A helical minibinder against a Sorangium cellulosum beta-barrel protein

The target is a TonB-dependent receptor-like beta-barrel domain-containing protein from Sorangium cellulosum, possibly a single domain of it: MTLQPSVALGWRFAEWGSLYYRNAISFFNLKDLRWIGVIDVNAAVLGIHHRELTLELGPSLDVFAVPLCADTWCQREHGLAPALHLGATLSPAPESRLRGRGTVHAAYIPGIAWSGISISIAVEGVYRF

The starting binder has 67 residues: SHEIQAATIAHITETLKLHTEIAESTIELAEEDDKKERKRLKARIIELTIQIIINKAKFYLTLQALN

Co-folded model of the target and the binder:
Amino acid sequence: MTLQPSVALGWRFAEWGSLYYRNAISFFNLKDLRWIGVIDVNAAVLGIHHRELTLELGPSLDVFAVPLCADTWCQREHGLAPALHLGATLSPAPESRLRGRGTVHAAYIPGIAWSGISISIAVEGVYRF
Amino acid sequence: SHEIQAATIAHITETLKLHTEIAESTIELAEEDDKKERKRLKARIIELTIQIIINKAKFYLTLQALN
């Protein structure tokens, strides 16, 4: 799990649904600080609202700058990666400014693993103003 | 290429600066009681978020032009 700064801006078009843009900057805290990788998430998200729960789903186009390593050799790579964002936000009360969010983000970055798929899981605190 | 990599890192760095400014304004908003100042802080956070969106769009267009 990682903590990542994120922000969302959008529009609640219906009682059950919202559409918004989400940007998040995810850091991979590798063993060697000189090899920290970063993924800049840009998702178009559909929020499905039901009582205290909001489900989130949408495509993302990530901007990445990550180290790709083969045994003893690493090289920093950059590019754009298609990705899928999934999430759930739980509000204990409608008036609460703090909410909990869990997210799963899957990006295709060739070379990052033997499959090329990077999966990250995040738990976030959300401040709503 | 080297130029594209440098531009990518610079873009991500600029986005992080905007996140830092948003976080600072959010902390100030959480502590502010004056209604007028709270509205100003909310407007600033929205403005910074819109700037993230604009900068991202420009960056994507720049990458497209380089291809």
């Amino acid at each position: 799990m990682t903590l990542q700064p994120s922000v969302a801006l959008g529009w609640r078009f219906a009682e059950w649904g919202s559409l918004y843009y989400r940007n998040a900057i995810s850091f991979f805290n590798l063993k060697d600080l000189r090899w920290i990788g970063v993924i800049d998430v840009n998702a178009a998200v559909l929020g499905i609202h039901h009582r205290e729960l909001t489900l989130e789903l949408g495509p993302s186009l990530d901007v990445f700058a990550v180290p790709l390593c083969a045994d003893t050799w690493c090289q920093r790579e950059h590019g754009l990666a298609p990705a899928l964002h999934l999430g759930a936000t739980l509000s204990p009360a409608p008036e609460s400014r703090l909410r909990g969010r869990g997210t799963v983000h899957a990006a295709y970055i060739p070379g990052i693993a033997w499959s090329g798929i990077s999966i990250s899981i995040a738990v976030e605190g959300v401040y709503r103003f | 290429s080297h130029e594209i990599q440098a531009a990518t890192i610079a873009h991500i760095t600029e986005t992080l600066k905007l996140h830092t400014e948003i976080a600072e304004s959010t902390i100030e908003l959480a502590e502010e009681d004056d209604k007028k100042e709270r509205k100003r802080l909310k407007a600033r956070i929205i403005e910074l978020t819109i700037q993230i969106i604009i900068n991202k769009a420009k960056f994507y267009l720049t990458l497209q032009a380089l291809n």

The site is mostly beta strand. It offers hydrophobic side chains such as V7, L9, I25, F27, V38, V63 and the loop residue F129, interspersed with polar N23, D40, N42 and H78. The binder lays two helices across this surface. All structures and binding effects described here come from computation, not experiment. Mutations are always in the binder, and each variant is built on and compared with the current lead, initially the starting design.

L16I, in the first helix, is predicted to be neutral. The leucine rests against target I25 and F27, while the isoleucine reaches only F27. Keeping a hydrophobic group on that ring may be enough. The starting design remains the lead.

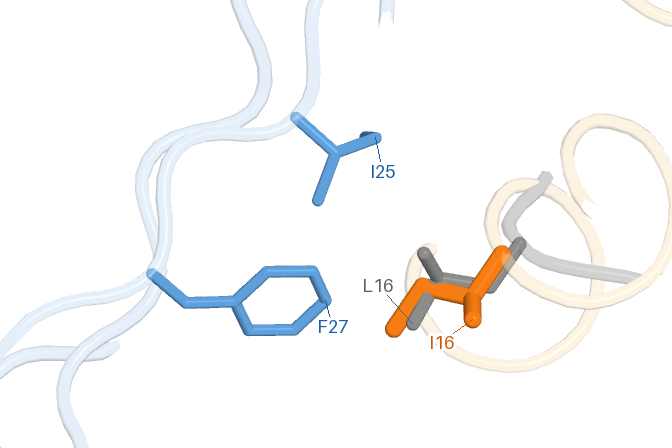
L16I is shown beside target I25 and F27, with the old side chain in gray, the new one in orange and target residues in blue. In every panel, a dashed line is a polar contact in that particular model; the text counts only contacts that most of the models share.

Pairing S1R with I12V is predicted to be strongly deleterious, and both are dropped. Binder S1 only grazes target H78, whereas I12 sits against target V38 and V63. A shorter valine might underfill that hydrophobic patch, but the variant cannot be placed reliably on the target, and either mutation could be responsible.

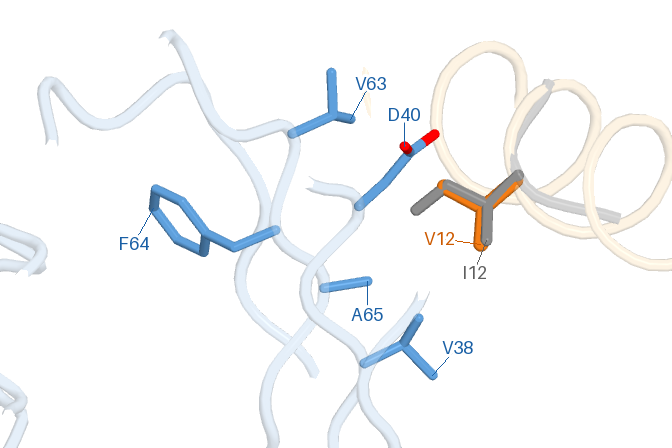
I12V is shown with target V38, D40, V63, F64 and A65.

For I4T the prediction is beneficial. Near the start of the first helix, the isoleucine simply leans on target H78. Threonine keeps that contact and adds a hydrogen bond, and the backbone of binder Q5 also bonds to H78. A small hydroxyl-bearing side chain plausibly suits the polar imidazole in this pose. The variant becomes the current lead.

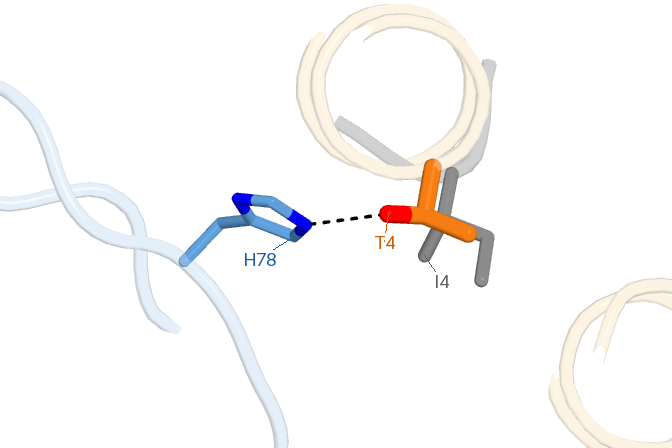
I4T is shown with target H78.

T8I and I50K together are predicted to be beneficial, and both are carried forward. Binder T8 lay against target H78, but in a shifted pose I8 nestles among target I36, V38, A65 and R76. On the second helix, I50 only brushed target L9, and K50 has no lasting contact.

The shift also brings binder Q5 onto target L33, binder I9 onto I36, and binder H11 into a hydrogen bond with D40. The hydrogen bonds from binder T4 and Q5 to H78 are lost. Burying an isoleucine in a largely nonpolar patch is an attractive explanation for the gain, though it cannot be separated from I50K.

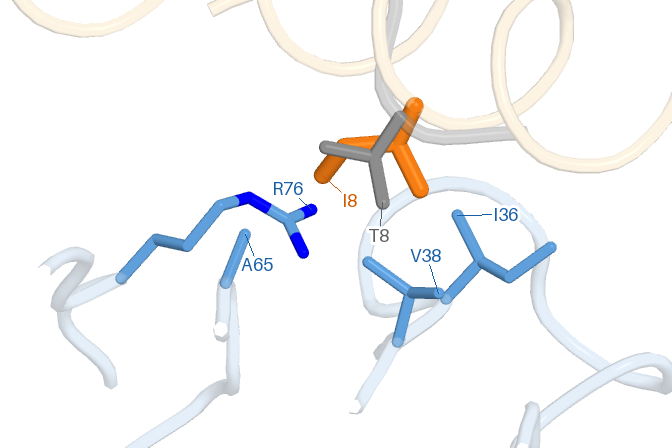
T8I is shown with target I36, V38, A65 and R76, the old binder overlaid on the new pose.

The combination of E32T, E47I and K56S is predicted to be beneficial and becomes the current lead. Neither position 32, in the loop, nor 47, in the second helix, holds a steady target contact before or after. Binder K56 formed a salt bridge with target D40 and hydrogen bonds to Y21 and N42; serine instead hydrogen bonds to D40 and N42. Binder H19 gains contact with target P5, I45 with L9, and L63 with A65. A shorter polar side chain may let the helices settle closer, but the credit belongs to the set.

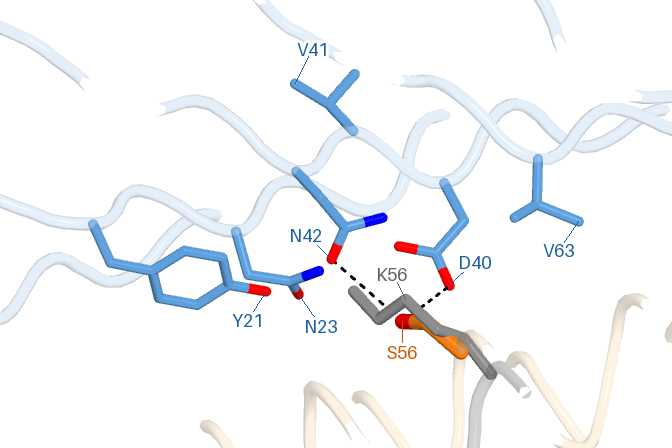
K56S is shown with target Y21, N23, D40, V41, N42 and V63.

Q5N, H19Y and S56D, taken together, are predicted to be neutral and are not kept. Like the glutamine, binder N5 bonds to the backbone of target L33, and it adds bonds to the R34 backbone and to R76. Y19 retains the histidine's contacts with target P5, S6, V7 and N23, and adds backbone hydrogen bonds along N23, A24 and I25. D56 bonds to target N23 and N42 but puts a negative charge beside D40. That repulsion could offset gains elsewhere, or the added bonds may simply be worth little.

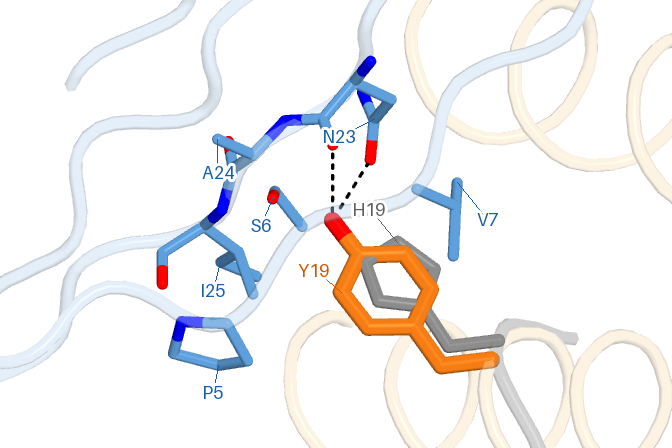
H19Y is shown with target P5, S6, V7, N23, A24 and I25.

A variant carrying L16R, L29K and L63T is predicted to be deleterious, so the lead stands. Binder R16 keeps target F27 but loses P5, K29 gives up the leucine's contact with F129, and T63 keeps H78 but loses A65. Binder I45 also leaves target L9. Each mutation replaces a leucine with something charged or polar, so lost hydrophobic contact is a likely cause, though the individual shares are unknown.

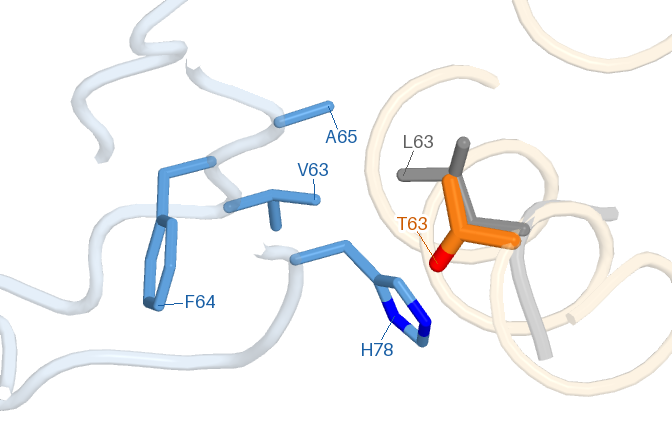
L63T is shown with target V63, F64, A65 and H78.

T4I with Q5N comes out neutral in the prediction, and neither is adopted. Binder N5 keeps the bond to the target L33 backbone, rests against R34 and bonds to R76. Position 4 only skims target R76, whether as threonine or isoleucine. The threonine's earlier advantage seems to have belonged to the old pose, where it could reach H78.

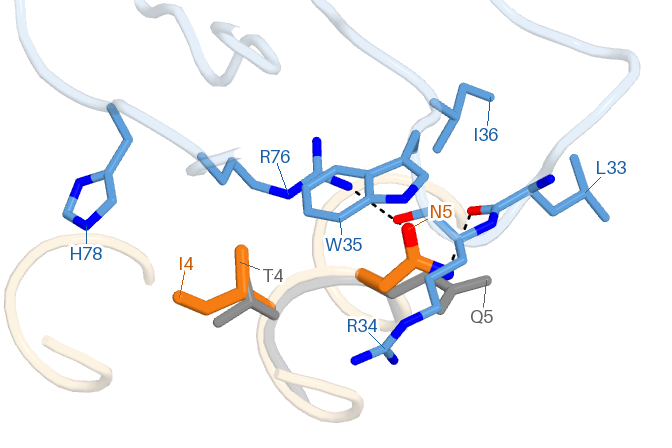
Q5N and T4I are shown with target L33, R34, W35, I36, R76 and H78.

On its own, Q5N is predicted to be neutral. The asparagine hydrogen bonds to the backbones of target L33 and R34 and to R76, while its side-chain packing moves from L33 to R34. Binder I45 loses target L9. Polar groups at a loop edge can also be satisfied by water, which may be why the extra bonds bring no benefit. Glutamine stays.

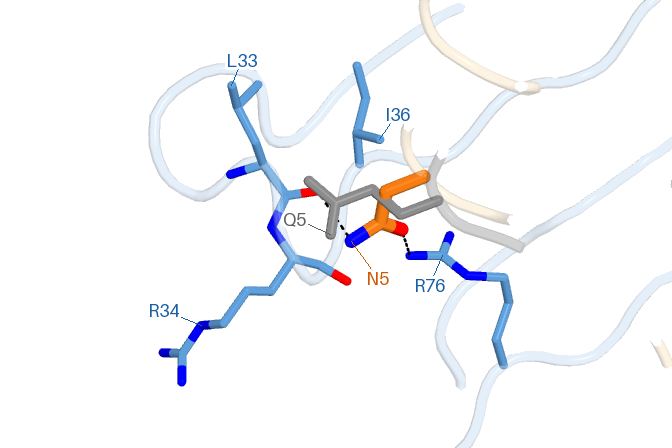
Q5N is shown with target L33, R34, I36 and R76.

A strongly deleterious effect is predicted for I22V, S56K and L63P together, and the set is discarded. Binder V22 still meets target V7, and K56 restores the salt bridge to D40, but P63 loses the leucine's hold on A65 and H78. The pose shifts: the binder's N-terminal end returns to H78, I8 leaves target V38 and A65, and Q5 loses its bond to L33. Proline lacks a backbone NH and tends to disrupt helices, making it a natural suspect, although the return to lysine may also contribute.

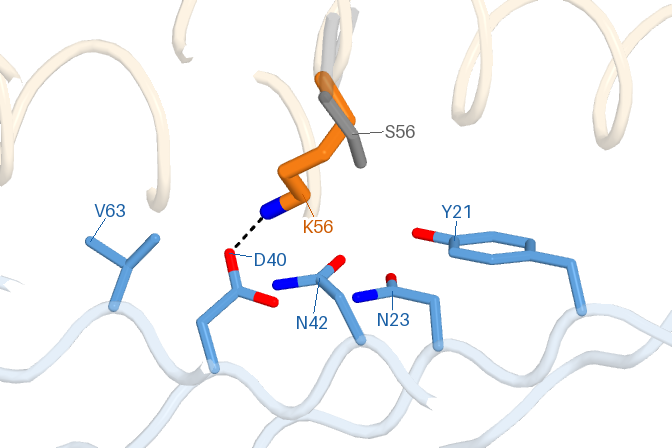
S56K is shown with target Y21, N23, D40, N42 and V63, the old binder overlaid on the new pose.

I46L is predicted to be neutral, leaving the lead as it is. Both side chains make only glancing contact with target L9 from the second helix, so a change in branching probably has little to act on.

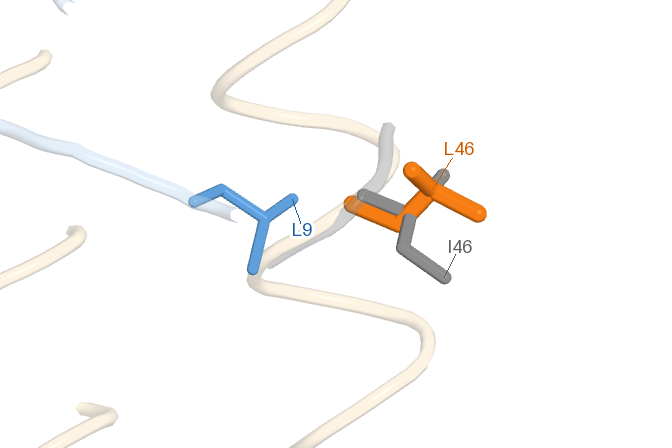
I46L is shown with target L9.

For I12L, the predicted effect is neutral. In the current lead, binder I12 lies among target I25, F27, I36 and V38. Leucine keeps all but I36, and binder I45 slips off target L9. This patch appears to accept either shape of a similarly sized aliphatic side chain. Isoleucine is retained.

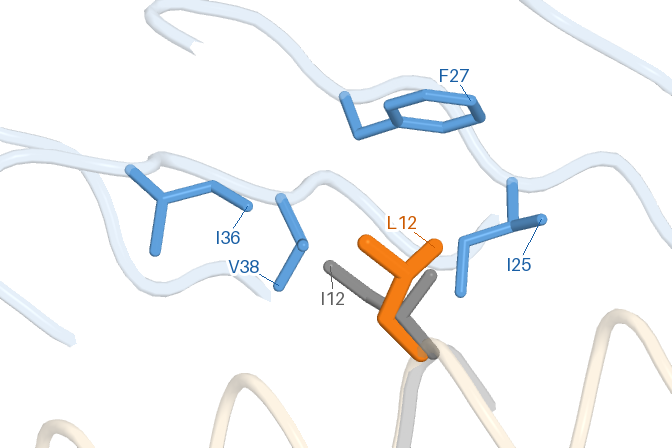
I12L is shown with target I25, F27, I36 and V38.

Q5M and A30N are jointly predicted to be neutral and are left behind. Binder M5 still touches target L33 but cannot make the glutamine's hydrogen bond to its backbone. At the far end of the first helix, N30 exchanges the alanine's contact with target Y127 for R97 and F129. Unless the effects cancel, neither original interaction is essential.

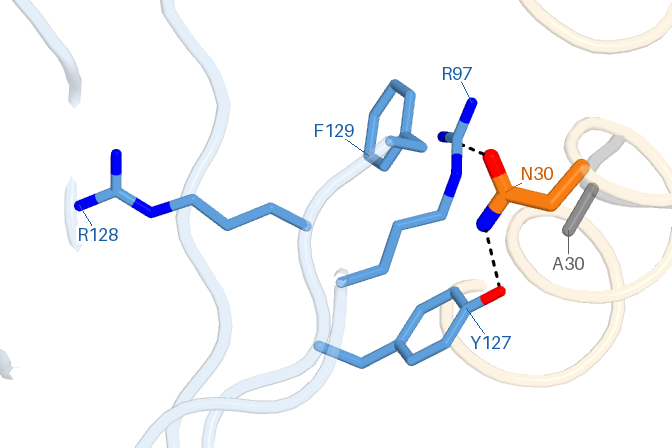
A30N is shown with target R97, Y127, R128 and F129.

Combining Q5N, H19Y and K58V is predicted to be neutral. Binder N5 again bonds to the target L33 backbone and R76, and Y19 again adds backbone bonds along N23 to I25. Position 58 makes no steady target contact as lysine or valine. With no aspartate at 56 this time, charge repulsion there cannot explain the lack of gain; tyrosine seems merely tolerated. The lead is unchanged.

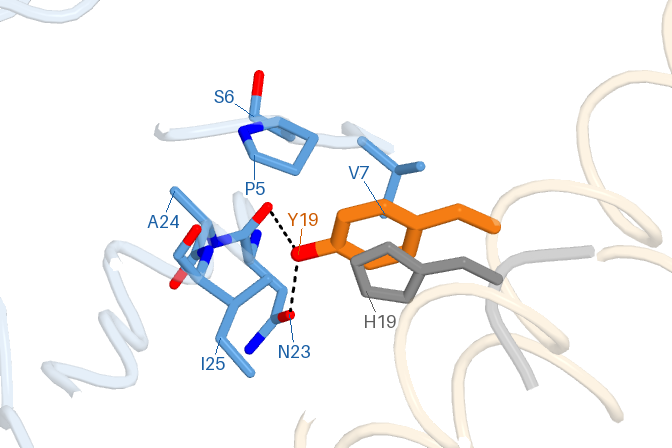
H19Y is shown with target P5, S6, V7, N23, A24 and I25.

R44E gives a neutral prediction and is not taken up. This second-helix position has no persistent contact with the target in either form, which probably explains why reversing its charge matters so little.

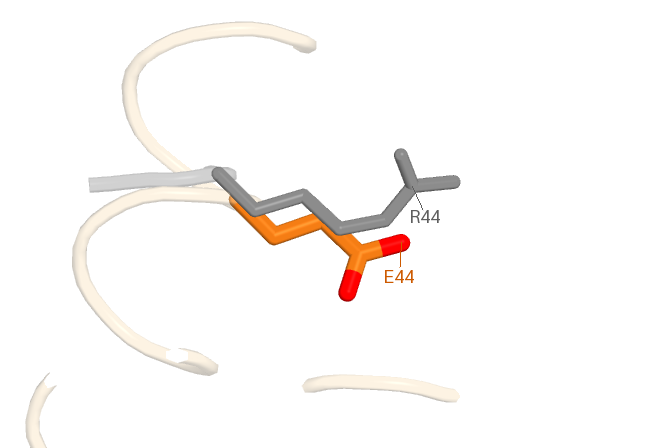
R44E is shown, with no target residue near enough to draw.

A30L, F59R and N67T together are predicted to be strongly deleterious, and none is kept. Binder L30 meets target L98 in place of Y127, while the terminal T67 stays against H78. F59 covered target V38 and V63, but arginine keeps only V63. Binder I8 also loses V38 and R76, and Q5 loses its bond to the L33 backbone. Replacing an aromatic ring with a charged group over these valines plausibly loosens the neighboring interface, though the bulkier residue at 30 could share the blame.

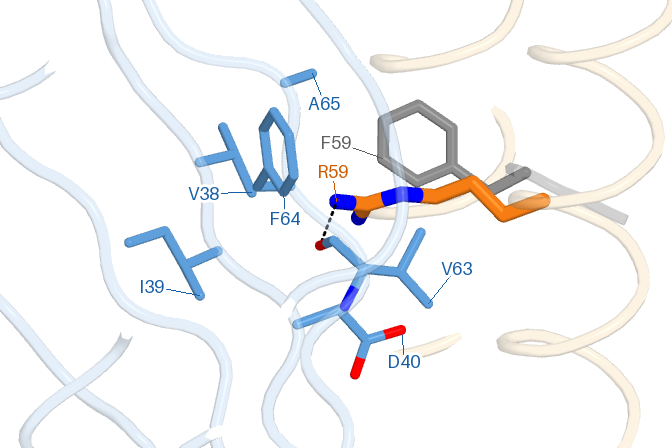
F59R is shown with target V38, I39, D40, V63, F64 and A65.

Q5N paired with K58E is predicted to be neutral, and the lead holds. Binder N5 makes its familiar contacts with target L33, R34 and R76, and position 58 stays clear of the target. As Q5N alone is also predicted to be neutral, the charge at 58 appears unimportant.

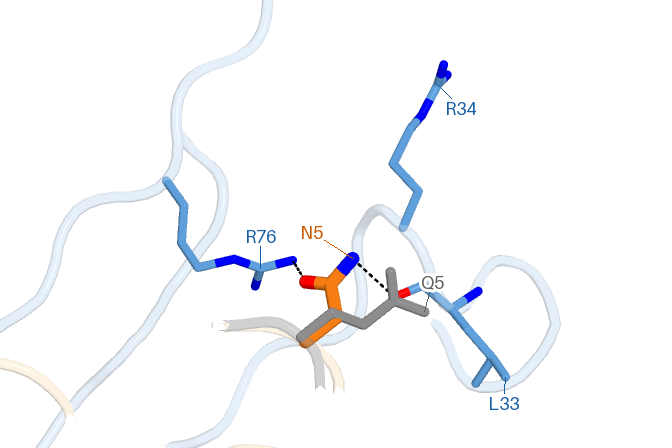
Q5N is shown with target L33, R34 and R76.

The prediction for E31K with K58E is neutral, so neither is retained. These positions, one on each helix, lack steady target contacts before and after their charges are reversed. Binder K42 picks up a contact with target F129, with no evident benefit.

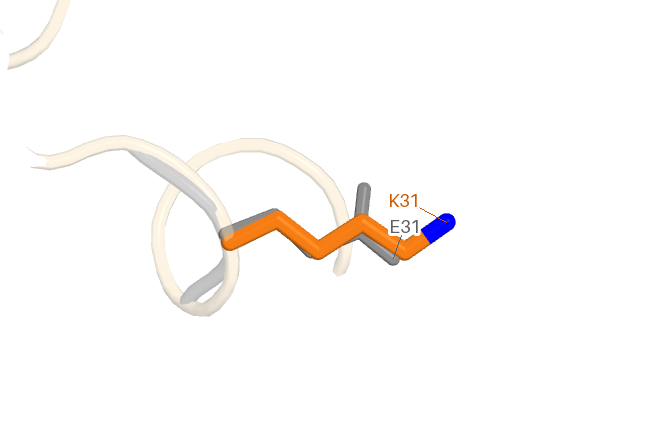
E31K is shown, with no target residue near enough to draw.

The best design overall carries I4T, T8I, E32T, E47I, I50K and K56S. It is predicted to bind far better than the start, and its interface is modelled with confidence: SHETQAAIIAHITETLKLHTEIAESTIELAETDDKKERKRLKARIIILTKQIIINSAKFYLTLQALN

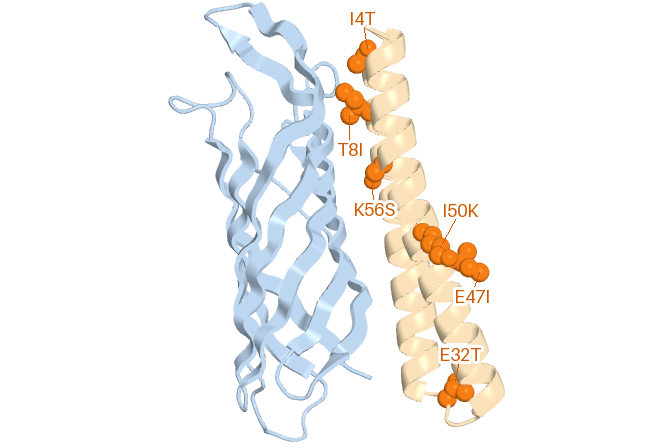
The final complex is shown with the target in pale blue, the binder in pale orange and side chains that differ from the start as orange spheres.

The predictions favor a binder that covers this target's hydrophobic patches with nonpolar side chains from both helices. On the first helix, that means isoleucine at 8 against target I36, V38 and A65, and isoleucine or leucine at 12 and 16 around F27. Binder I22 and L29 extend the surface to target V7 and F129. On the second, binder I45, T49 and I53 cover target L9 and Y21, while F59, Y60 and L63 cover the region of V38, V63, A65 and L80.

At the polar center, the favored design uses a small, uncharged serine at 56 to bond with target D40 and N42, with binder H11 bonding to D40 and H19 to N23. Tyrosine at 19 is tolerated, but extra hydrogen bonds from there or from position 5 bring no predicted gain. Positions 31, 44 and 58 accept charge reversal, and 46 accepts leucine.

The predictions argue against charged residues at 16, 29 and 59, threonine or proline at 63, and perhaps a smaller side chain at 12. Each of these warnings comes from a variant with several mutations, so the overall preference for keeping the hydrophobic surface intact is firmer than the verdict on any one position.